Nanobody design against a DUF6957 family protein from Moritella

Target sequence: MITEIKDWYIVDVYKDKLFEERIGKVLWGIVIHDEQGRFKTGDYVCTSRLLKISPEKREAYTRTGSSYLLHGSGERVGIAHDDLAIISMGVSPSELDCIKNGFD

Starting nanobody (VHH), numbered sequentially rather than by an antibody scheme: QVQLVETGGGLVQAGGSLRLSCVASGGISDIVMIGWFRQAPGKERDFVAGIALDGDTIYYQDSVKGRFTISRDNAKNTVYLQMNSLKPEDTAVYYCKAATRDDFRDYNSEHVWGRGTLVTVSS

Here is the predicted structure of the unmutated complex.
């Protein structure tokens, strides 16, 4: 199964907010095309844990056996494990700092 | 299966207040977070606020900070959104959404949603 995404993030997931121990990686992005039709074009996806990612080959593979093709440029970010649920609900990694920090 | 029901919507004047409730049932031990989203006519759903059900983590969209308060009552399996100082731009259908624990599974818009409750803020 191949899902094509754009505006993607490699998300390093850390055990806690000290950012000392990475416990896994996920991919977050905007769906361009999904071979099985499970995801609509324009929707987000937040993947299961990555087993392999090659930005040079524009490929990623998940623990659950899904394959992703990466279009265009992307970013690499780190989050604490506690924040994984909110990005899984559709908040992008770039939006996360704004919604956590309450800067007024 | 997890089911979510929103209540508390209605018509209110600008500057007024409403309290929304999201009641969860079925499979509720799997829920790790409940969030509120809203959809104004002709727009996509936007995040409003979220709360972890077993910790202190709370999230707010910038436009609602200081005006909206999210809270929970685990005994009632209910998450509340207290909306104060309402503005016409807060007019939307408000939905709650649940994130469930399933260690890094793929997620998208197919998560568990409620049916929505309409909030209309008149000027």
């Amino acid at each position: 199964m191949i899902t094509e995404i754009k505006d993607w993030y490699i998300v390093d997931v850390y055990k806690d907010k000290l950012f000392e121990e990475r416990i896994g990686k996920v991919l977050w992005g905007i769906v361009i095309h999904d071979e099985q039709g499970r995801f609509k074009t324009g929707d987000y996806v937040c993947t299961s844990r990555l087993l392999k990612i090659s930005p040079e080959k524009r490929e990623a593979y998940t623990r659950t056996g899904s394959s992703y093709l990466l279009h265009g440029s992307g970013e690499r970010v780190g989050i604490a494990h506690d924040d994984l649920a909110i990005i899984s609900m559709g908040v992008s990694p770039s939006e996360l700092d704004c919604i956590k920090n309450g800067f007024d | 299966q997890v089911q979510l029901v929103e209540t508390g919507g209605g018509l209110v004047q600008a500057g007024g207040s409403l309290r929304l409730s999201c009641v969860a049932s079925g499979g509720i031990s799997d829920i790790v977070m409940i969030g509120w989203f809203r959809q104004a006519p002709g727009k996509e759903r936007d995040f409003v606020a979220g709360i972890a059900l077993d910790g202190d983590t709370i999230y707010y969209q910038d436009s609602v900070k200081g005006r909206f308060t999210i809270s929970r009552d685990n005994a009632k399996n209910t998450v509340y959104l207290q909306m104060n100082s309402l503005k016409p731009e807060d007019t939307a259908v408000y939905y709650c959404k649940a994130a469930t624990r399933d260690d890094f599974r793929d997620y998208n818009s197919e998560h568990v949603w409620g049916r929505g409750t309409l909030v209309t803020v008149s000027s």

All structures and binding outcomes described here were computed, and none was measured.

Variant 1. The binder had two replacements, G to D at position 35 in CDR1 and S to R at position 109 in CDR3. G35 had only grazed target M89, and S109 had made no lasting contact. The resulting complex was predicted to be far less tight than that of the running best, at this point the starting design. No reliable binding pose emerged. A charged aspartate may have been hard to accommodate beside the hydrophobic methionine, although the arginine could also have contributed.

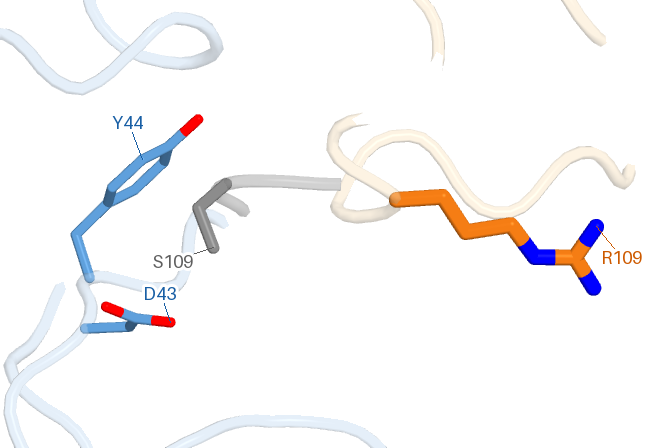
S to R at position 109, laid onto the earlier pose near target D43 and Y44, with the old side chain gray, the new one orange and target residues blue. Dashes in these pictures mark polar contacts in a single prediction; only those that persist from model to model count as bonds in the text.

Variant 2. Y to S at position 59 in CDR2 was combined with F to W at position 104 in CDR3. Y59 had hydrogen-bonded to target D83 and rested against I86, L96, I99 and K100. F104 had contacted target V13, V26, R49 and L84, with a backbone hydrogen bond to R49. Predicted affinity was severely compromised, and the binder could not be placed with confidence. Serine probably left much of the tyrosine's surface uncovered, but its effect could not be separated from that of the larger ring at 104.

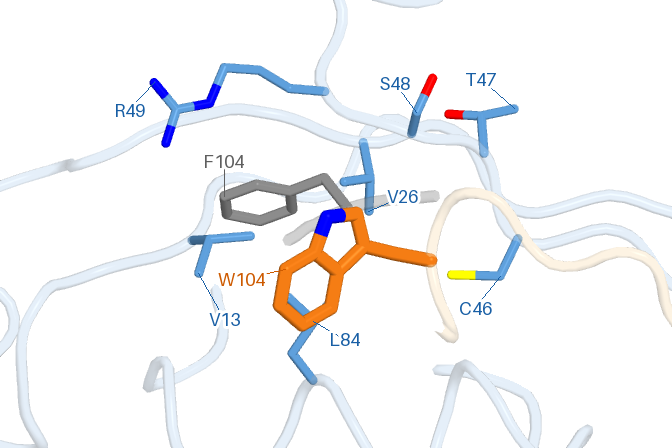
F to W at position 104, laid onto the earlier pose, with target V13, V26, R49 and L84.

Variant 3. The replacement was A to W at position 99 in CDR3, where alanine had sat against target M89. In the model, this appeared to weaken binding. Tryptophan reached target A85 and S88 as well as M89, while binder H111 lost its contact with S88. Such a large ring may have crowded this part of the target helix, offsetting the added contact.

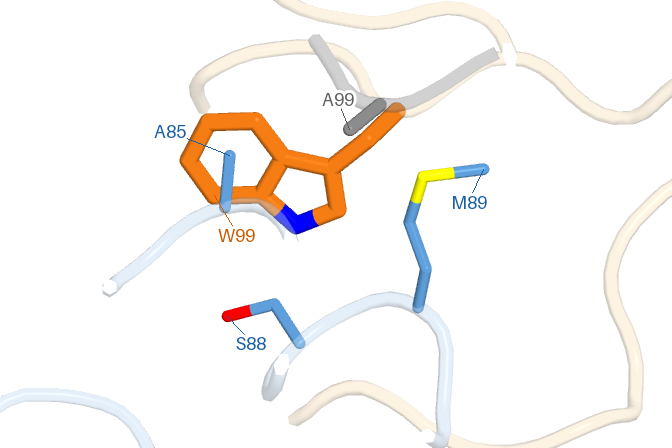
A to W at position 99, with target A85, S88 and M89.

Variant 4. V to P at position 32 in CDR1 accompanied Y to L at position 59. V32 had brushed target A85, while Y59 had bonded to D83 and covered the neighboring hydrophobic surface. The variant was predicted to lose affinity. Proline settled against A85, but leucine retained only I86 and I99. Binder D62 and S109 picked up contacts, whereas framework residues F37 and F47 lost theirs with target M89 and I86, respectively. Leucine's shorter reach and inability to bond to D83 were plausible causes, though the proline was not tested separately.

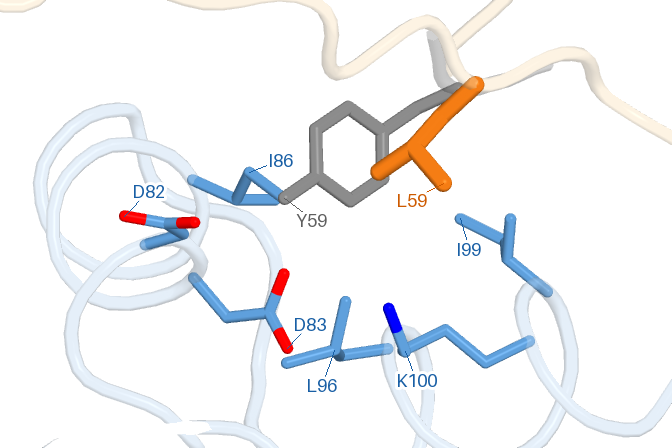
Y to L at position 59, with target D83, I86, L96, I99 and K100.

Variant 5. This variant carried N to S at position 108 in CDR3, where asparagine had leaned on target F39 and Y44. The modelled complex held about as tightly as the running best, which was retained. Serine kept the F39 contact and formed hydrogen bonds with Y44. One small polar residue apparently served as well as another here.

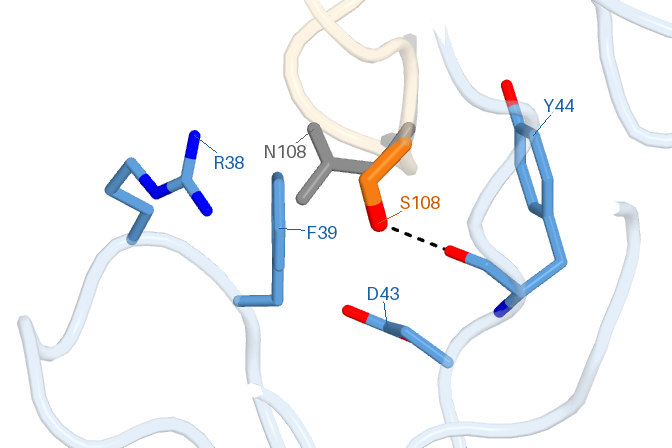
N to S at position 108, with target F39 and Y44.

Variant 6. M to W at position 33 in CDR1 was paired with Y to M at position 107 in CDR3. M33 had nestled against target A85, I86 and M89. Y107 had touched target S88 and made a backbone hydrogen bond with C46. Expected affinity fell sharply, and no dependable pose was found. A rigid tryptophan may have fitted the helix less well than a flexible methionine, but losing the ring at 107 was another possible cause.

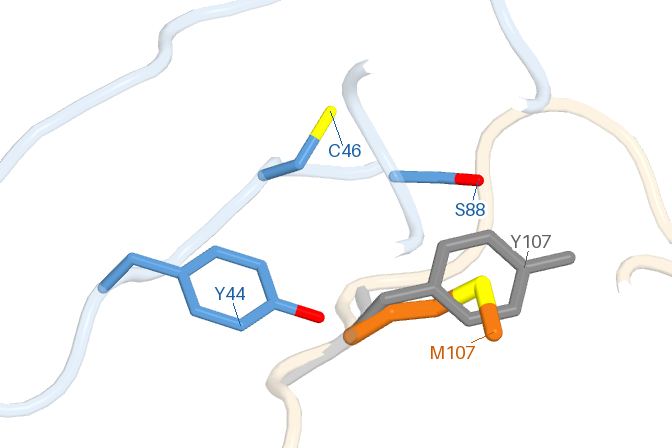
Y to M at position 107, with target Y44, C46 and S88.

Variant 7. The replacements were G to D at position 35 and A to T at position 99. Both original residues had faced target M89, the glycine only just reaching it. The pair appeared to compromise predicted binding severely, leaving the pose uncertain. Both variants containing D35 had now behaved this way, which suggested that a charge near M89 was poorly tolerated, although aspartate was never tried alone.

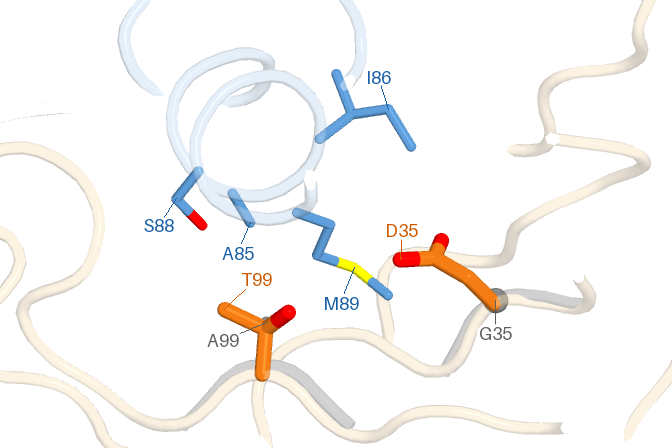
A to T at position 99 and G to D at position 35, laid onto the earlier pose, with target A85, I86, S88 and M89.

Variant 8. Y to F at position 59 removed only the hydroxyl from the residue that had bonded to target D83 and contacted I86, L96, I99 and K100. The variant lost much of its predicted affinity and yielded no trustworthy pose. This pointed to a role for the hydrogen bond to D83. That could not wholly explain the size of the drop, because variant 4 also lacked the hydroxyl and suffered less.

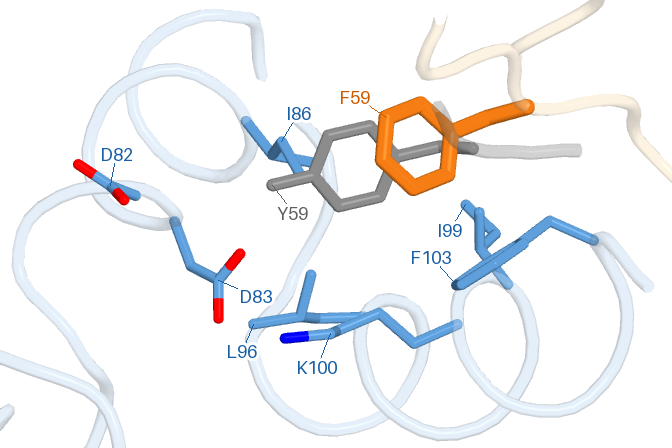
Y to F at position 59, with target D83, I86, L96, I99 and K100.

Variant 9. The binder carried N to Y at position 108, replacing the asparagine that had touched target F39 and Y44. The complex was predicted to be about as tight as the running best, and the replacement was not kept. Tyrosine made no persistent contact with the target. Together with the serine result, this suggested that position 108 contributed little.

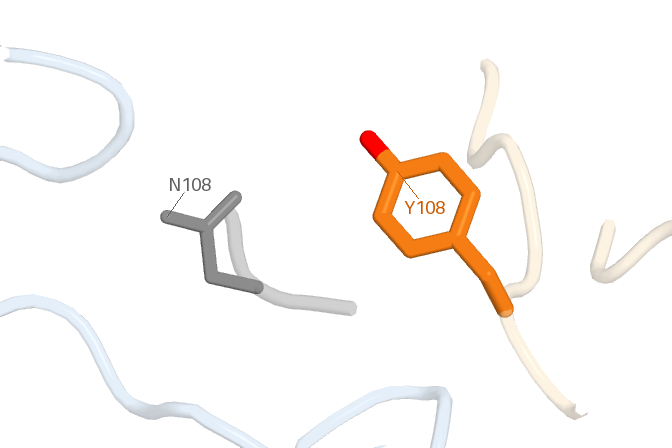
N to Y at position 108, with the old binder laid onto the new pose and no target residue close enough to draw.

Variant 10. Y to V at position 59 came with F to K at position 104. The tyrosine had spanned the target surface from D83 to K100, and the phenylalanine had covered V13, V26, R49 and L84. Computed affinity was reduced. Valine held only target I86, lysine scarcely reached T64, the pose shifted, and binder H111 came away from target S88. Both aromatic residues had lost most or all of their partners, so either replacement could have been responsible.

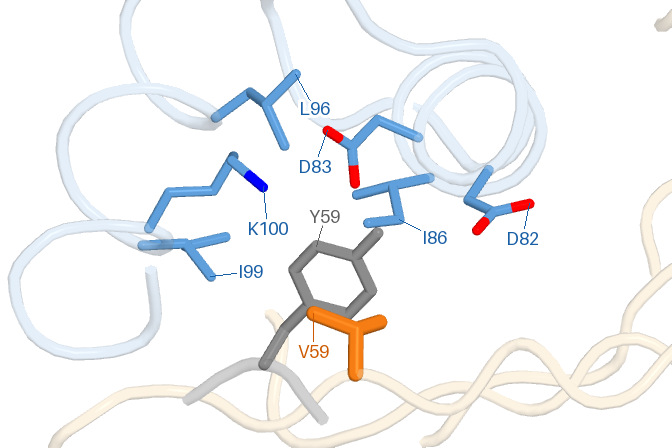
Y to V at position 59, with target D83, I86, L96, I99 and K100.

Variant 11. The replacement was F to Y at position 104, whose ring had lain among target V13, V26, R49 and L84. It appeared neutral for predicted binding and was not carried forward. Tyrosine left that patch and merely skimmed target S48, while binder S109 gained a backbone hydrogen bond to target D43. The hydroxyl may have been ill suited to the largely hydrophobic patch, but the outcome implied that the binder could manage without the contacts of F104.

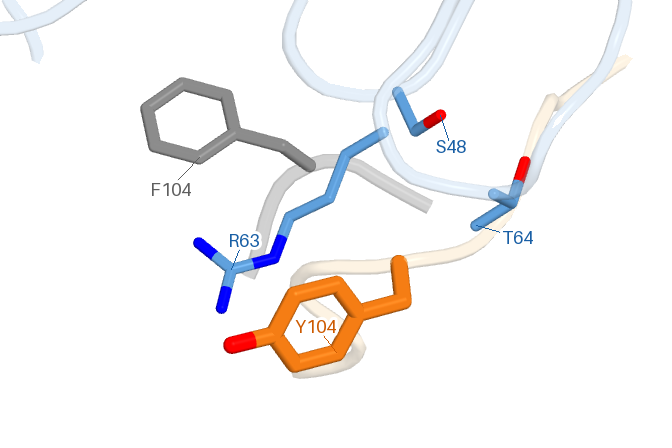
F to Y at position 104, with the old binder laid onto the new pose near target S48, R63 and T64.

Variant 12. I to V at position 34 in CDR1 was combined with Y to F at position 107. I34 had made marginal contact with target M89, and Y107 had touched S88 and bonded through its backbone to C46. The variant gained predicted affinity and became the running best, with both replacements carried forward. V34 remained marginal, but F107 now lay against target V13, I23, G24, V26, R49 and L84, taking over the patch that F104 had occupied. Without a hydroxyl, the ring was probably easier to bury there, although neither replacement was tested alone.

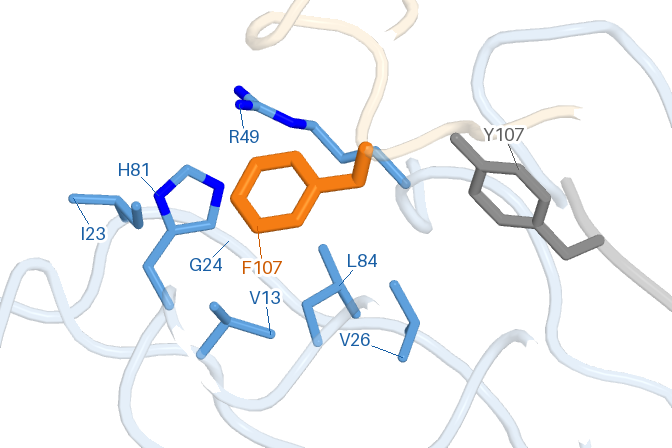
Y to F at position 107, with the old binder laid onto the new pose among target V13, I23, G24, V26, R49 and L84.

Variant 13. This variant had I to T at position 58 in CDR2, a residue with no stable contact to the target. Its complex was predicted to be less tight than the running best. Threonine made no stable contact either, so the contacts did not explain the loss.

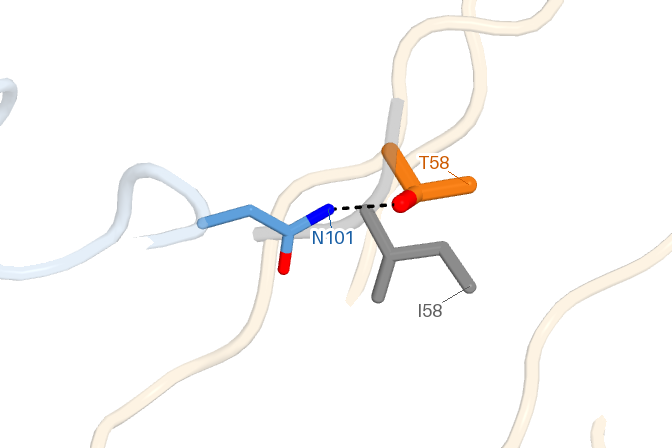
I to T at position 58, near target N101.

Variant 14. The replacement was D to R at position 106 in CDR3. In the running best, D106 had formed a salt bridge with target R63 and a backbone hydrogen bond with R49. Predicted affinity was compromised. Arginine lost both interactions and rested on target S88 instead. Reversing the charge beside two target arginines probably drove this part of the loop away from them.

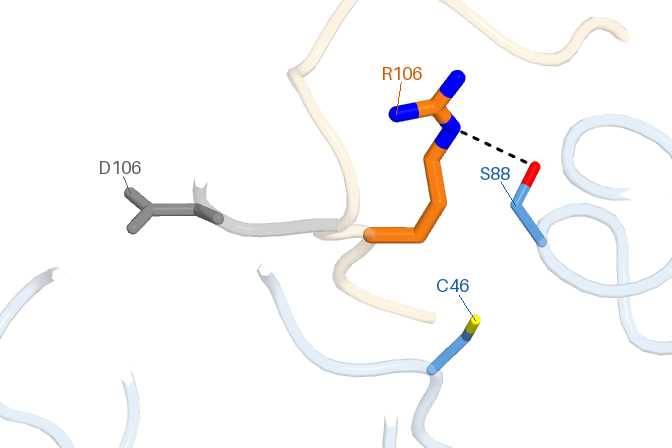
D to R at position 106, with the old binder laid onto the new pose near target C46 and S88.

Variant 15. F to P at position 104 removed a ring that by now only brushed target R49. In the model, this appeared to boost binding, and the variant became the running best. Proline had no regular contact with the target, so contacts alone did not account for the gain. It may have stiffened CDR3 in a shape that presented D106 and F107, or removed a competitor for the patch under F107.

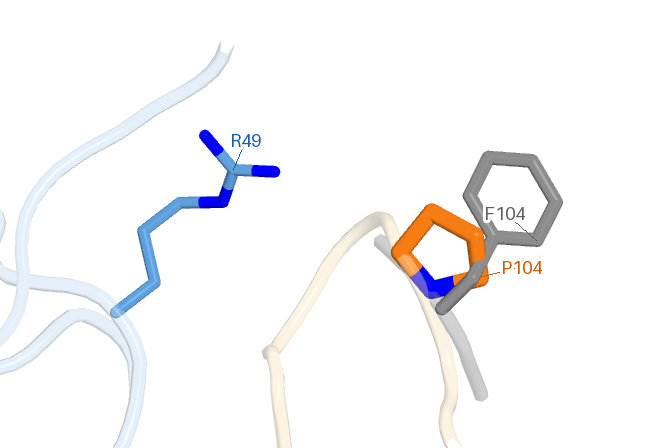
F to P at position 104, near target R49.

Variant 16. A to L at position 99 was paired with F back to Y at position 107. A99 had touched target M89, and F107 had filled the patch around V13, V26 and L84. The variant roughly kept its predicted affinity, and the running best stood. Leucine contacted target A85, S88 and M89, while tyrosine returned to C46 and S88 in a shifted pose. Binder R105 and D106 lost their bonds to target R49, and D106 traded its salt bridge with R63 for one with R38, also contacting T47 and S48. CDR3 thus seemed to have two workable arrangements, with the leucine possibly making up for the vacated patch.

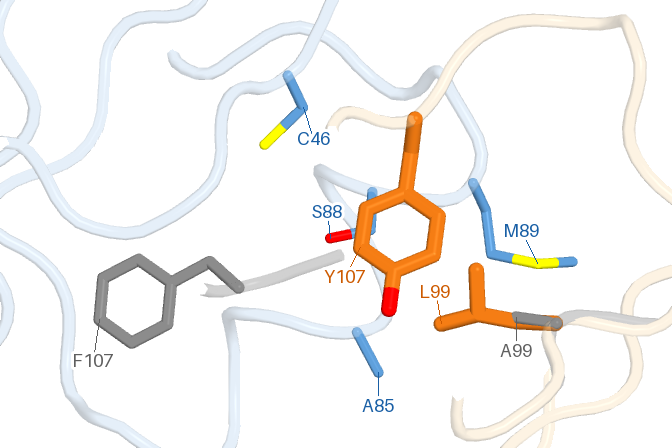
F to Y at position 107 and A to L at position 99, with the old binder laid onto the new pose near target C46, A85, S88 and M89.

Variant 17. The replacements were K to L at position 97 in CDR3 and F to L at position 107. K97 had lain along target M89, hydrogen-bonding to its backbone and to Y44, and F107 had occupied the hydrophobic patch. The modelled complex was much less tight than the running best. L97 still touched M89 but made neither bond, whereas L107 kept the patch apart from V26 and added a backbone bond to target H81. The pose shifted, bringing new contacts around CDR2 but separating binder A99 from M89, and R105 and D106 from R49. Losing the lysine's amino group was a plausible cause, though it was not isolated.

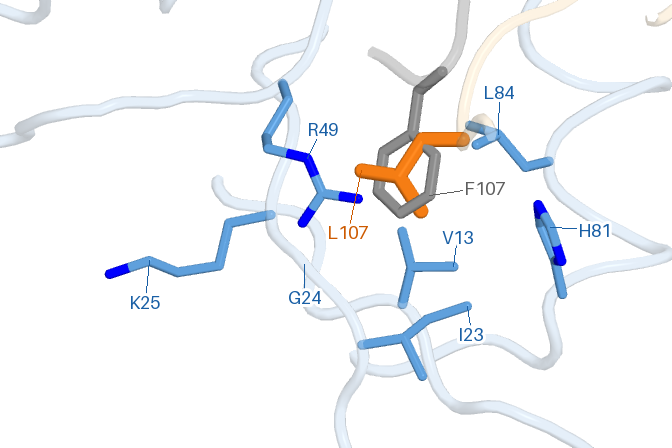
F to L at position 107, with target V13, I23, G24, R49, H81 and L84.

Variant 18. P to I at position 104 accompanied D to N at position 106. The proline had stayed clear of the target, while the aspartate had paired with R63, touched T64 and bonded to the backbone of R49. Predicted affinity dropped steeply. Isoleucine found target H81, L84 and A85, and binder S109 bonded to C46, but asparagine held no contact. Binder R105 lost target R49, and Y59 lost D83 and L96. Removing both the proline's constraint and the negative charge may have rearranged the loop and disturbed the wider interface.

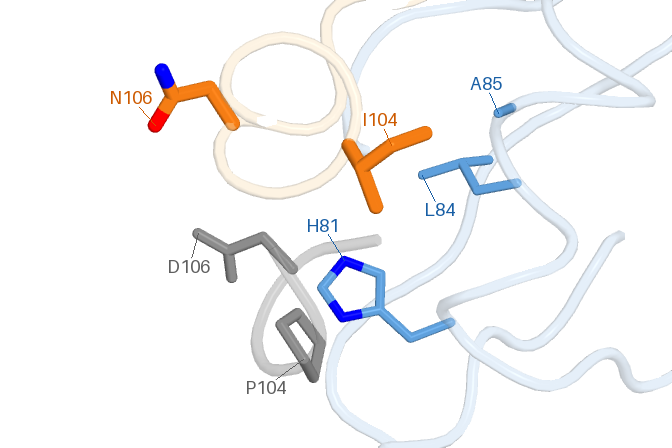
P to I at position 104 and D to N at position 106, with the old binder laid onto the new pose near target H81, L84 and A85.

The best design overall was variant 15, carrying I to V at position 34, F to P at position 104 and Y to F at position 107. It was predicted to bind far better than the starting design, with moderate confidence in the modelled interface.

Final sequence: QVQLVETGGGLVQAGGSLRLSCVASGGISDIVMVGWFRQAPGKERDFVAGIALDGDTIYYQDSVKGRFTISRDNAKNTVYLQMNSLKPEDTAVYYCKAATRDDPRDFNSEHVWGRGTLVTVSS

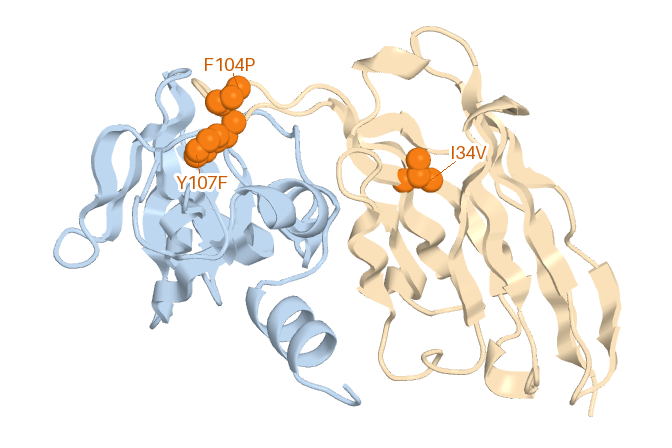
The final complex, with the target pale blue, the binder pale orange and the side chains that differ from the start as orange spheres.

The predictions favored a binder that covered the target surface around A85, I86 and M89 with hydrophobic side chains, supplied by binder M33, F37, F47 and A99. They also favored polar groups at its edges: tyrosine at 59 to reach target D83 while covering I86, L96 and I99, and lysine at 97 to bond to target Y44 and the M89 backbone. In the final model, binder S109 and H111 also bonded to target S88, and binder K65 formed a salt bridge with target D104.

Along CDR3, the preferred combination was proline at 104, aspartate at 106 facing target R63, and phenylalanine at 107 on the patch around target V13, V26 and L84. Tyrosine at 107 was comparable when paired with leucine at 99, and position 108 was permissive. The predictions argued against replacing Y59 or I58, placing tryptophan at 99, or reversing the charge at 106. Aspartate at 35, tryptophan at 33, leucine at 97 and asparagine at 106 also looked unfavorable, although each was seen only alongside another replacement.